# Fitting an antibody Fv to a Sphingomonas DUF3077 protein

This site asks a binder to cover nonpolar helical surface while accommodating nearby carboxylates and exposed backbone, groups that are costly to bury without hydrogen-bond partners. The target is a DUF3077 domain-containing protein from Sphingomonas.

Target sequence: MTNTRDRLSDADQAVTAVANCIASVALGFAEAGQIEAANKMMNLFEQLNNQLLPPGHYRNWLQSAVDAHRIGLKTSGLDDRQS

Starting Fv: VH: EVQLVQSGAEVKKPGSSVKVSCKASGYTSNNVVFHWVRQAPGQSLEWIGYINTKKGKSDYNQKFKNRATLTVDNPTNTAYMELSSLRSEDTAFYYCVNVRYLSFYWGQGTLVTVSS VL: DIQLTQSPSTLSASVGDRVTITCRASESVSIASSLLLTWFQQKPGKAPKLLMYAPLFFLSGVPSRFSGSGSGTEFTLTISSLQPDDFATYYCQQAHDNRWSFGQGTKVEVK

Here is the predicted structure of the unmutated complex.
């Protein structure tokens, strides 16, 4: 039985699915050693997210996929950042 | 596909040291962070520390920082964990874990037994 | 460092049961940090196996009966219909600033 407060709206489900899809593609590039491609994709996704959605919950939710990508690079030593 | 092969089981006396090796194969230049985790028989997983093989940077669980030393040999793609001043409570399976992006690759584990 | 507390410590269940395991963090974990909260499955004599990242679940090869939820300080792992292969010990893990901690584990055993 589903608790009504735990049910996601159709829009919430769609946004979650988009976030997971883009994160999965970035993971695929990273596993293939193609970090530059993953970064270019995520930078474009971030730009589009900011252009297409107003500030708010959904923009922040999709931004979390970009944040996870960058955290994943940093925690595994794959970013170009100075120490 | 990354595979981690660890050195064999060891039996040690209290007060001695152990050095466990972890050789990576299928490794690319993108596999630069290794963690070490142990698990006493029948008990929880316990984090020891990590090492960044590119920068040589490491960090440790406070519990181990005075006894554990993590090193790497980049030409052989081998990470090492050395634990000194061994005690009976250090008896555990010791695992190396390679973190690549958001993926975790575990070695097979090395049983270290500390007994008189 | 963030401390993780799992409940229950042991769970007896039958094939087909719905199983829920809870992991509670001592500090709030943001959505970005929630990708660093992971669930592992471990069978006797074997290394832990990664199951999922909460709240984002994007691992291929994990059966659809496994799901995760939660945010902030409380996270759950749910097995919707327990299968024989699912009897194991489950650990939550966090990796804030590349410093790891694990929950105590939850052993799911046959009733």
């Amino acid at each position: 039985m589903t608790n009504t407060r735990d049910r996601l709206s159709d829009a919430d489900q769609a946004v979650t699915a988009v976030a997971n899809c883009i994160a999965s593609v970035a993971l695929g590039f990273a596993e293939a050693g193609q970090i530059e491609a993953a970064n270019k994709m995520m930078n474009l996704f971030e730009q589009l997210n900011n252009q297409l959605l107003p500030p708010g919950h959904y923009r922040n939710w999709l931004q979390s996929a970009v944040d996870a990508h960058r955290i994943g690079l940093k925690t595994s030593g794959l970013d170009d950042r100075q120490s | 596909e990354v595979q981690l092969v660890q050195s064999g089981a060891e039996v040690k006396k209290p007060g001695s040291s152990v050095k466990v090796s972890c050789k990576a194969s299928g490794y690319t230049s993108n596999n630069v962070v290794f963690h070490w985790v142990r698990q006493a028989p029948g008990q929880s997983l316990e984090w020891i520390g990590y090492i960044n093989t590119k920068k040589g940077k490491s960090d440790y669980n406070q519990k181990f920082k005075n006894r554990a030393t993590l090193t790497v040999d980049n030409p052989t793609n081998t990470a090492y964990m050395e634990l000194s001043s061994l005690r009976s409570e250090d008896t555990a399976f010791y695992y190396c874990v390679n973190v690549r992006y958001l993926s975790f690759y575990w070695g097979q584990g090395t049983l270290v037994t500390v007994s008189s | 460092d963030i401390q993780l507390t799992q409940s229950p410590s042991t769970l007896s269940a039958s094939v087909g049961d719905r199983v829920t395991i809870t992991c509670r963090a001592s500090e709030s974990v943001s959505i970005a940090s929630s990708l660093l909260l992971t669930w592992f499955q471990q069978k006797p004599g074997k290394a832990p196996k990664l199951l999922m990242y909460a709240p984002l679940f994007f691992l291929s090869g994990v059966p659809s009966r496994f799901s995760g939820s939660g945010s902030g300080t409380e996270f759950t792992l749910t097995i919707s219909s327990l299968q024989p292969d699912d009897f194991a010990t489950y650990y939550c893990q966090q990796a804030h600033d590349n410093r790891w901690s694990f929950g105590q584990g939850t052993k799911v055993e046959v009733k």

HC and LC mark the antibody's heavy and light chains, each numbered sequentially; residues with neither label belong to the target. Nothing here is measured: the structures are predicted, and every outcome is computed from the modelled interface. Each trial modifies the best design so far, the incumbent.

## 1. HC K55Y + LC F58L

HC Lys55 in CDR-H2 grazes Gln82, while LC Phe58 in CDR-L2 rests on Leu27. The variant is expected to be a weaker binder, so the starting design stays. Neither new side chain can be placed reliably, leaving the loss unexplained.

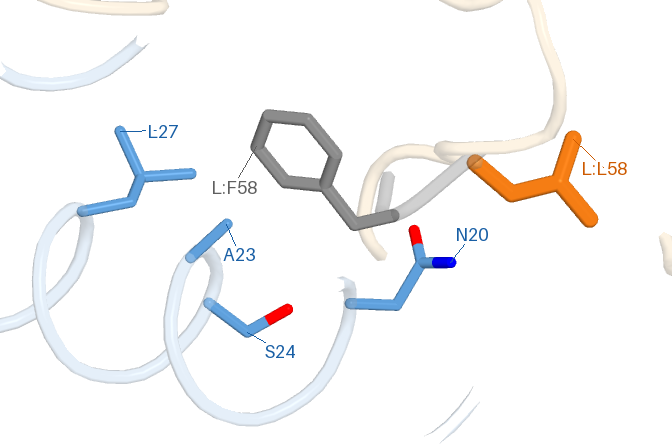
LC F58L laid onto the earlier pose, with the old side chain gray, the new one orange, and target Asn20, Ala23, Ser24 and Leu27 blue. Throughout, dashed lines are the polar contacts of just the one model drawn; a bond that most other predictions lack is treated as absent in the text.

## 2. LC I31Y + LC S33Y

LC Ile31 and LC Ser33, both in CDR-L1, have no consistent contact with the target. A far stronger binder is expected, and it becomes the incumbent. LC Tyr31 lies against Asp67 and LC Tyr33 against Ile71. The rings probably span a gap that the shorter side chains leave open, though their contributions cannot be separated.

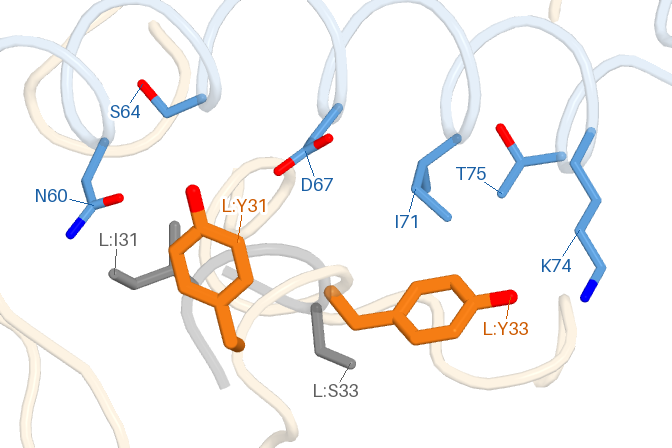
LC I31Y + LC S33Y near Ser64, Asp67 and Ile71, with the old binder laid onto the new pose.

## 3. HC Y101F

HC Tyr101 in CDR-H3 sits among Ala26, Leu27, Ala30, His69 and Leu73. It hydrogen-bonds to His69 and, through its backbone, to Ser76. Removing its hydroxyl is expected to give a far weaker binder, and the incumbent stands. The phenylalanine's placement is uncertain, so the loss cannot be pinned on the missing His69 bond.

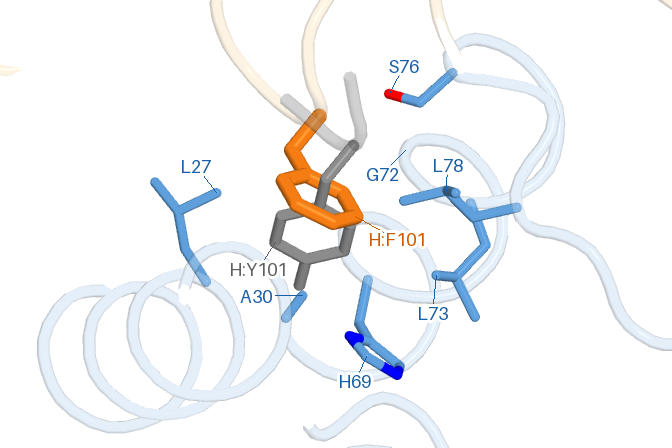
HC Y101F with Leu27, Ala30, His69, Leu73 and Ser76.

## 4. LC L36Y

LC Leu36 in CDR-L1 touches Ile71. The tyrosine variant is expected to be a weaker binder and is dropped. The ring finds no lasting contact, and LC Tyr31 leaves Asp67, although LC Phe58 gains Asn20. The extra bulk may disturb how the loop sits.

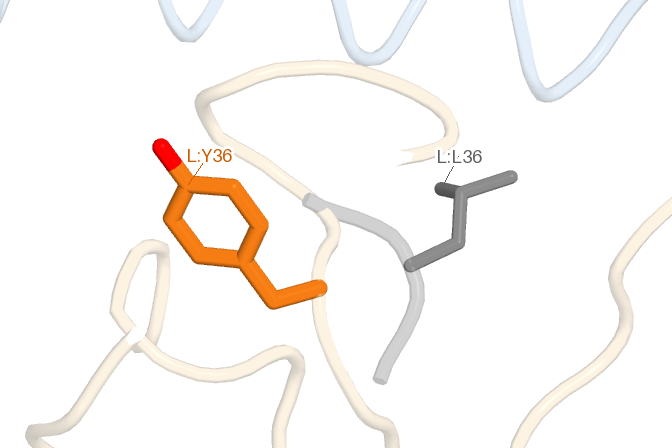
LC L36Y, with the old binder laid onto the new pose and no target residue close enough to draw.

## 5. HC R100L

In the incumbent, HC Arg100 of CDR-H3 hydrogen-bonds to the backbone of Ala30. With leucine, the design is expected to be a stronger binder, and the substitution is carried forward. HC Leu100 lies against Glu31, while HC Val32 loses Gly77, LC Tyr33 loses Ile71 and LC Leu35 loses Ser64. A compact nonpolar side chain may cost less to bury here than a flexible, charged one.

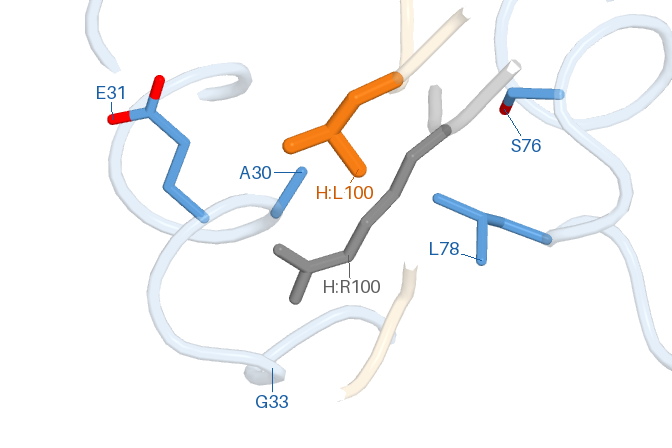
HC R100L with Ala30, Glu31 and Gly33.

## 6. LC A95L

LC Ala95 in CDR-L3 makes no persistent target contact. The prediction is for a far weaker binder, so alanine stays. Leucine only brushes Thr75, which does not explain so large a loss; crowding within the antibody is one possibility.

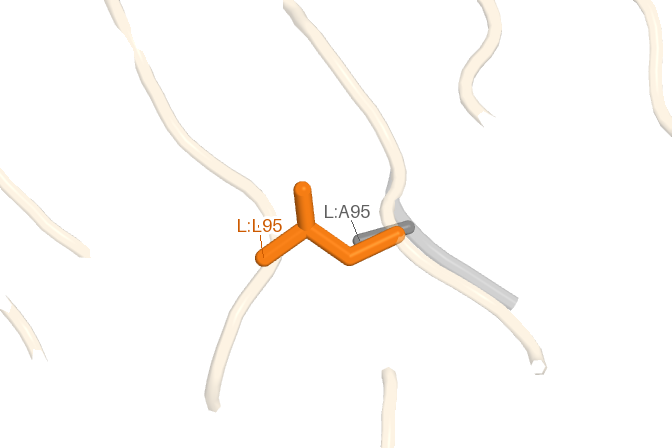
LC A95L, with no target residue near enough to draw.

## 7. LC F57I

LC Phe57 in CDR-L2 covers Ala19, Ala23, Ala65 and Ala68. This variant is expected to be a far weaker binder and is set aside. Isoleucine keeps only Ala19, and the pose shifts. HC Asn30 and LC Tyr31 lose their hydrogen bonds to Ala30 and Asp67, and HC Leu100 leaves Glu31. New contacts, including a salt bridge from LC Asp97 to Lys74, do not compensate. Phenylalanine's particular size and shape may help seat the Fv.

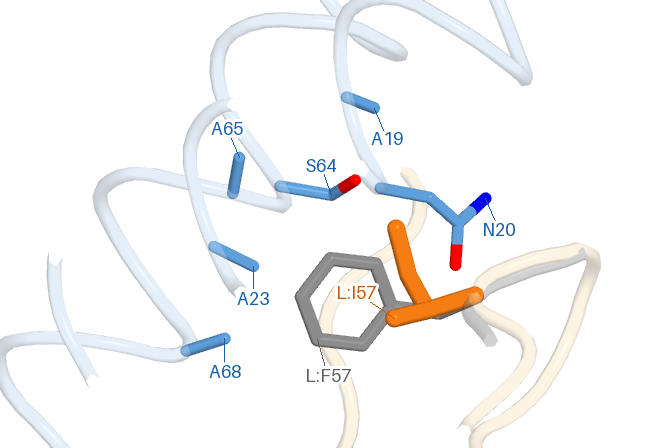
LC F57I with Ala19, Ala23, Ala65 and Ala68.

## 8. HC V33L + LC Y31R

HC Val33 in CDR-H1 touches Ser76; LC Tyr31 both lies against Asp67 and hydrogen-bonds to it. Together the substitutions are expected to make a far weaker binder, and neither is kept. HC Leu33 reaches Gly77 as well as Ser76, but LC Arg31 holds no contact, despite a charge complementary to Asp67. LC Leu35 loses Ala68, and LC Asn98 switches its hydrogen bond from the Thr75 backbone to that of Lys74. Losing the tyrosine is a plausible cause, but is not isolated.

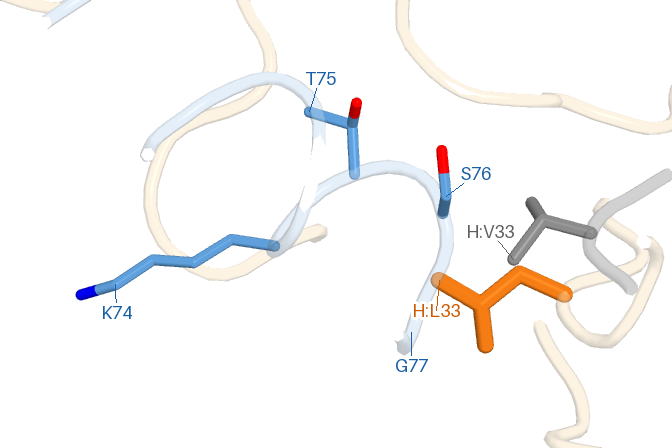
HC V33L with Lys74, Thr75, Ser76 and Gly77.

## 9. HC Y101F + LC F57W

HC Tyr101 contacts Ala26, Leu27, His69 and Leu73, with its bonds to His69 and Ser76 intact; LC Phe57 covers the alanine patch. A weaker binder is expected, leaving the incumbent in place. HC Phe101 keeps the Ser76 bond and sits among Ala30, Ile35, His69, Leu73 and Leu78. LC Tyr33 regains Ile71, but LC Trp57 finds no stable contact. Tryptophan may be too large, though trial 3 makes the phenylalanine suspect too.

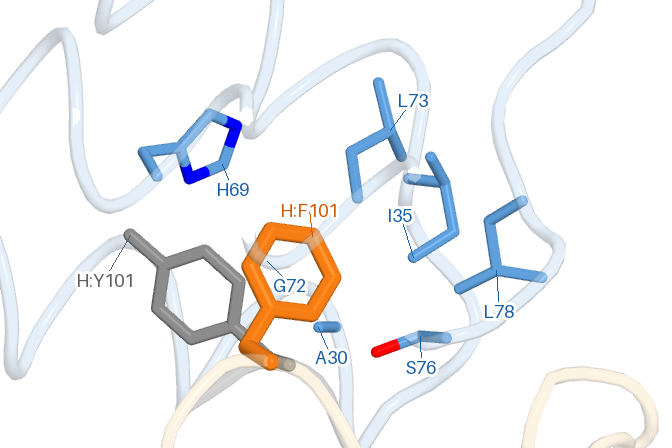
HC Y101F with Ala30, Ile35, His69, Leu73 and Leu78.

## 10. HC Y101L

Leucine replaces the same HC Tyr101, removing the ring that lies between the target's helices and the hydroxyl that bonds to His69. The result is expected to be a stronger binder and takes over as incumbent. HC Leu101 contacts Ala26, Ala30, Ile35, His69 and Leu73 and keeps its backbone bond to Ser76, while HC Leu100 gains Leu27 and Ala30. The His69 hydrogen bond thus appears dispensable. Since phenylalanine also lacks it and fares badly, leucine's branched shape probably fits the pocket better.

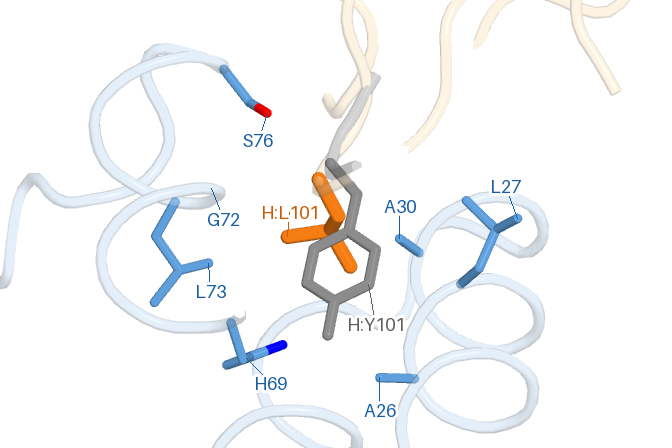
HC Y101L with Ala26, Ala30, His69, Leu73 and Ser76.

## 11. LC L36Y

LC Leu36 still touches Ile71 in the updated incumbent. Tyrosine is again expected to give a weaker binder and is not retained. This time it reaches both Ile71 and Thr75, but LC Leu35 loses Ala68. In both backgrounds a nearby loop residue loses contact, suggesting that the ring unsettles CDR-L1.

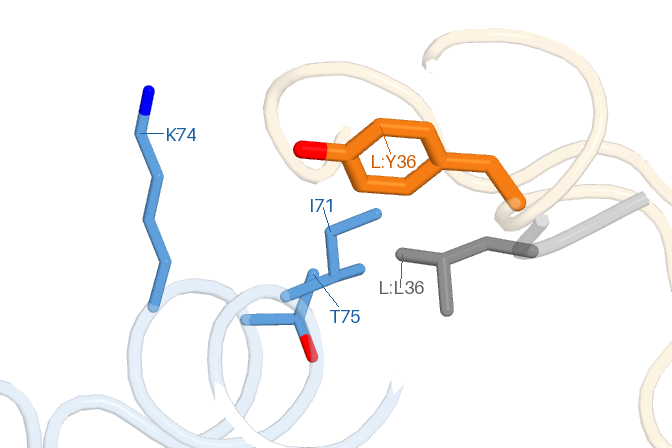
LC L36Y with Ile71, Lys74 and Thr75.

## 12. LC N98Q

LC Asn98 in CDR-L3 rests on Thr75 and hydrogen-bonds to its backbone. The longer amide is expected to make a far weaker binder, so asparagine remains. Glutamine touches Thr75 without the bond. LC Tyr31 loses its Asp67 bond and LC Leu35 loses Ala68, despite new packing elsewhere. The added methylene probably carries the amide out of position.

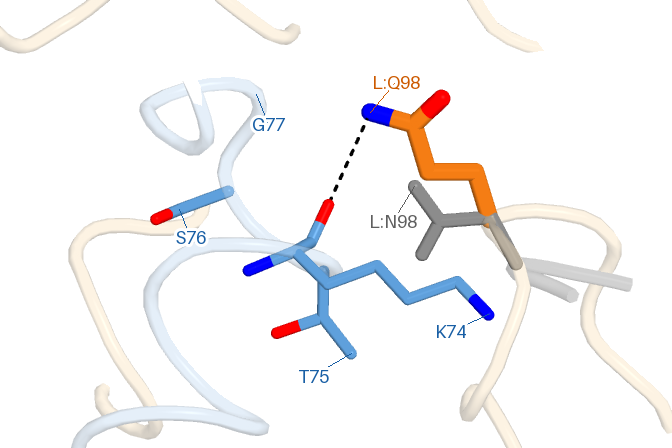
LC N98Q with Lys74, Thr75, Ser76 and Gly77.

## 13. HC N30Y + LC F57Y

HC Asn30 in CDR-H1 bonds to the Ala30 backbone and contacts Gly33, Ile35 and Leu78; LC Phe57 now only grazes Trp61. The pair is expected to yield a weaker binder and is discarded. HC Tyr30 keeps the packing but loses the bond, while LC Tyr57 bonds through its backbone to Asn20. The lost amide may matter, but either substitution could be responsible.

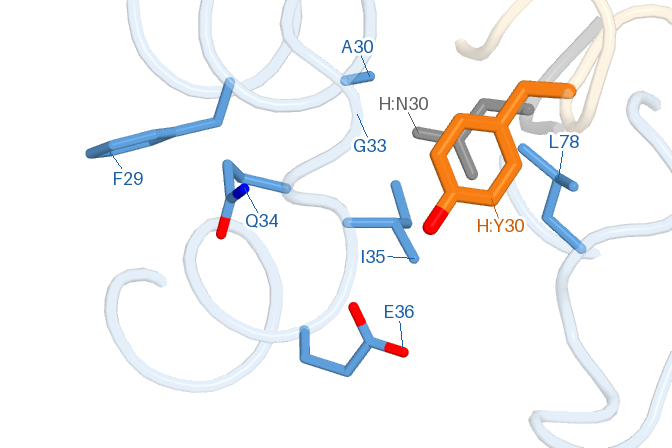
HC N30Y with Ala30, Gly33, Ile35 and Leu78.

## 14. HC V33A

HC Val33 sits against Ser76. Trimmed to alanine, the design is expected to be a far weaker binder, and valine is kept. Alanine still touches Ser76 and adds a backbone-to-backbone bond there, while HC Thr28 bonds to the Ala32 backbone. However, HC Asn30 loses its Ala30 bond and LC Tyr31 leaves Asp67. Valine may act as a spacer that keeps these other contacts aligned.

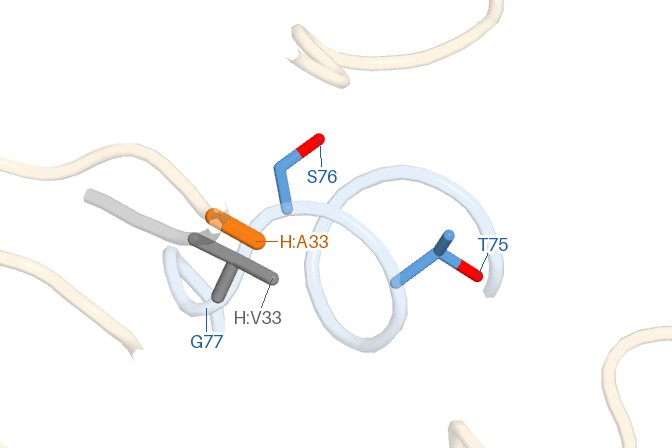
HC V33A with Thr75, Ser76 and Gly77.

## 15. HC Y105F + LC L35I

HC Tyr105 in CDR-H3 hydrogen-bonds to Glu31, and LC Leu35 in CDR-L1 lies against Asp67 and Ala68. The expectation is a weaker binder, so the incumbent holds. HC Phe105 merely skims Glu31, LC Ile35 only brushes Ile71, and LC Tyr31 loses Asp67. The missing hydroxyl, the altered branching or both could account for the decline.

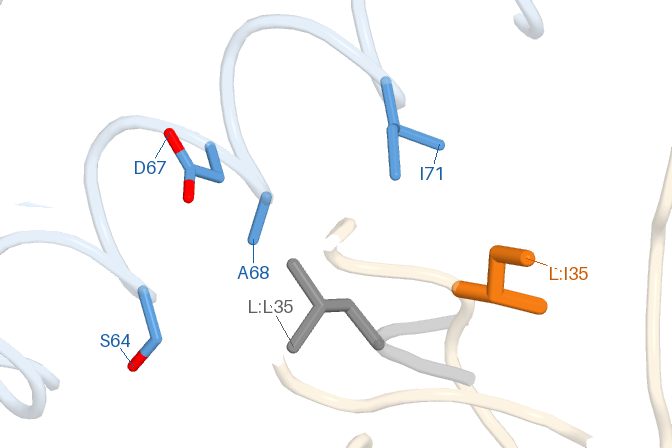
LC L35I with Ser64, Asp67, Ala68 and Ile71.

## What this target wants from a binder

The best design comes from trial 10 and carries HC R100L + HC Y101L + LC I31Y + LC S33Y. It is expected to be a far stronger binder than the start, and its interface is modelled with confidence.

Final Fv: VH: EVQLVQSGAEVKKPGSSVKVSCKASGYTSNNVVFHWVRQAPGQSLEWIGYINTKKGKSDYNQKFKNRATLTVDNPTNTAYMELSSLRSEDTAFYYCVNVLLLSFYWGQGTLVTVSS VL: DIQLTQSPSTLSASVGDRVTITCRASESVSYAYSLLLTWFQQKPGKAPKLLMYAPLFFLSGVPSRFSGSGSGTEFTLTISSLQPDDFATYYCQQAHDNRWSFGQGTKVEVK

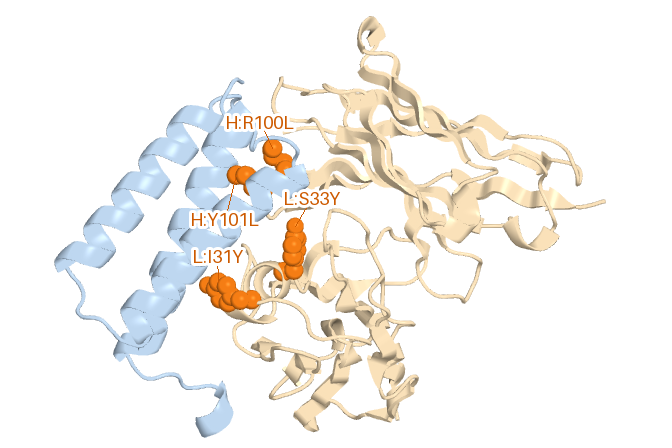
The final complex, with the target pale blue, the binder pale orange and the side chains that differ from the start as orange spheres.

The predictions favor an aliphatic core in CDR-H3, with HC Leu101 in the pocket around Ala26, Ile35, His69 and Leu73, and HC Leu100 across Leu27, Ala30 and Glu31. Along the helix from Asp67 to Ile71, they favor the tyrosine pair at LC 31 and 33, beside leucines at LC 35 and 36. The preferred design also keeps short amides at HC 30 and LC 98 for the target backbone, and the HC Tyr105 hydroxyl for Glu31, although of these only LC 98 is tested alone.

They favor retaining HC Val33, LC Phe57 and LC Ala95, and avoiding phenylalanine at HC 101, tyrosine at LC 36 and a longer amide at LC 98. Extra local contacts are a poor guide on their own: several variants that gain them lose the LC Tyr31 or LC Leu35 contacts and are predicted to bind more weakly.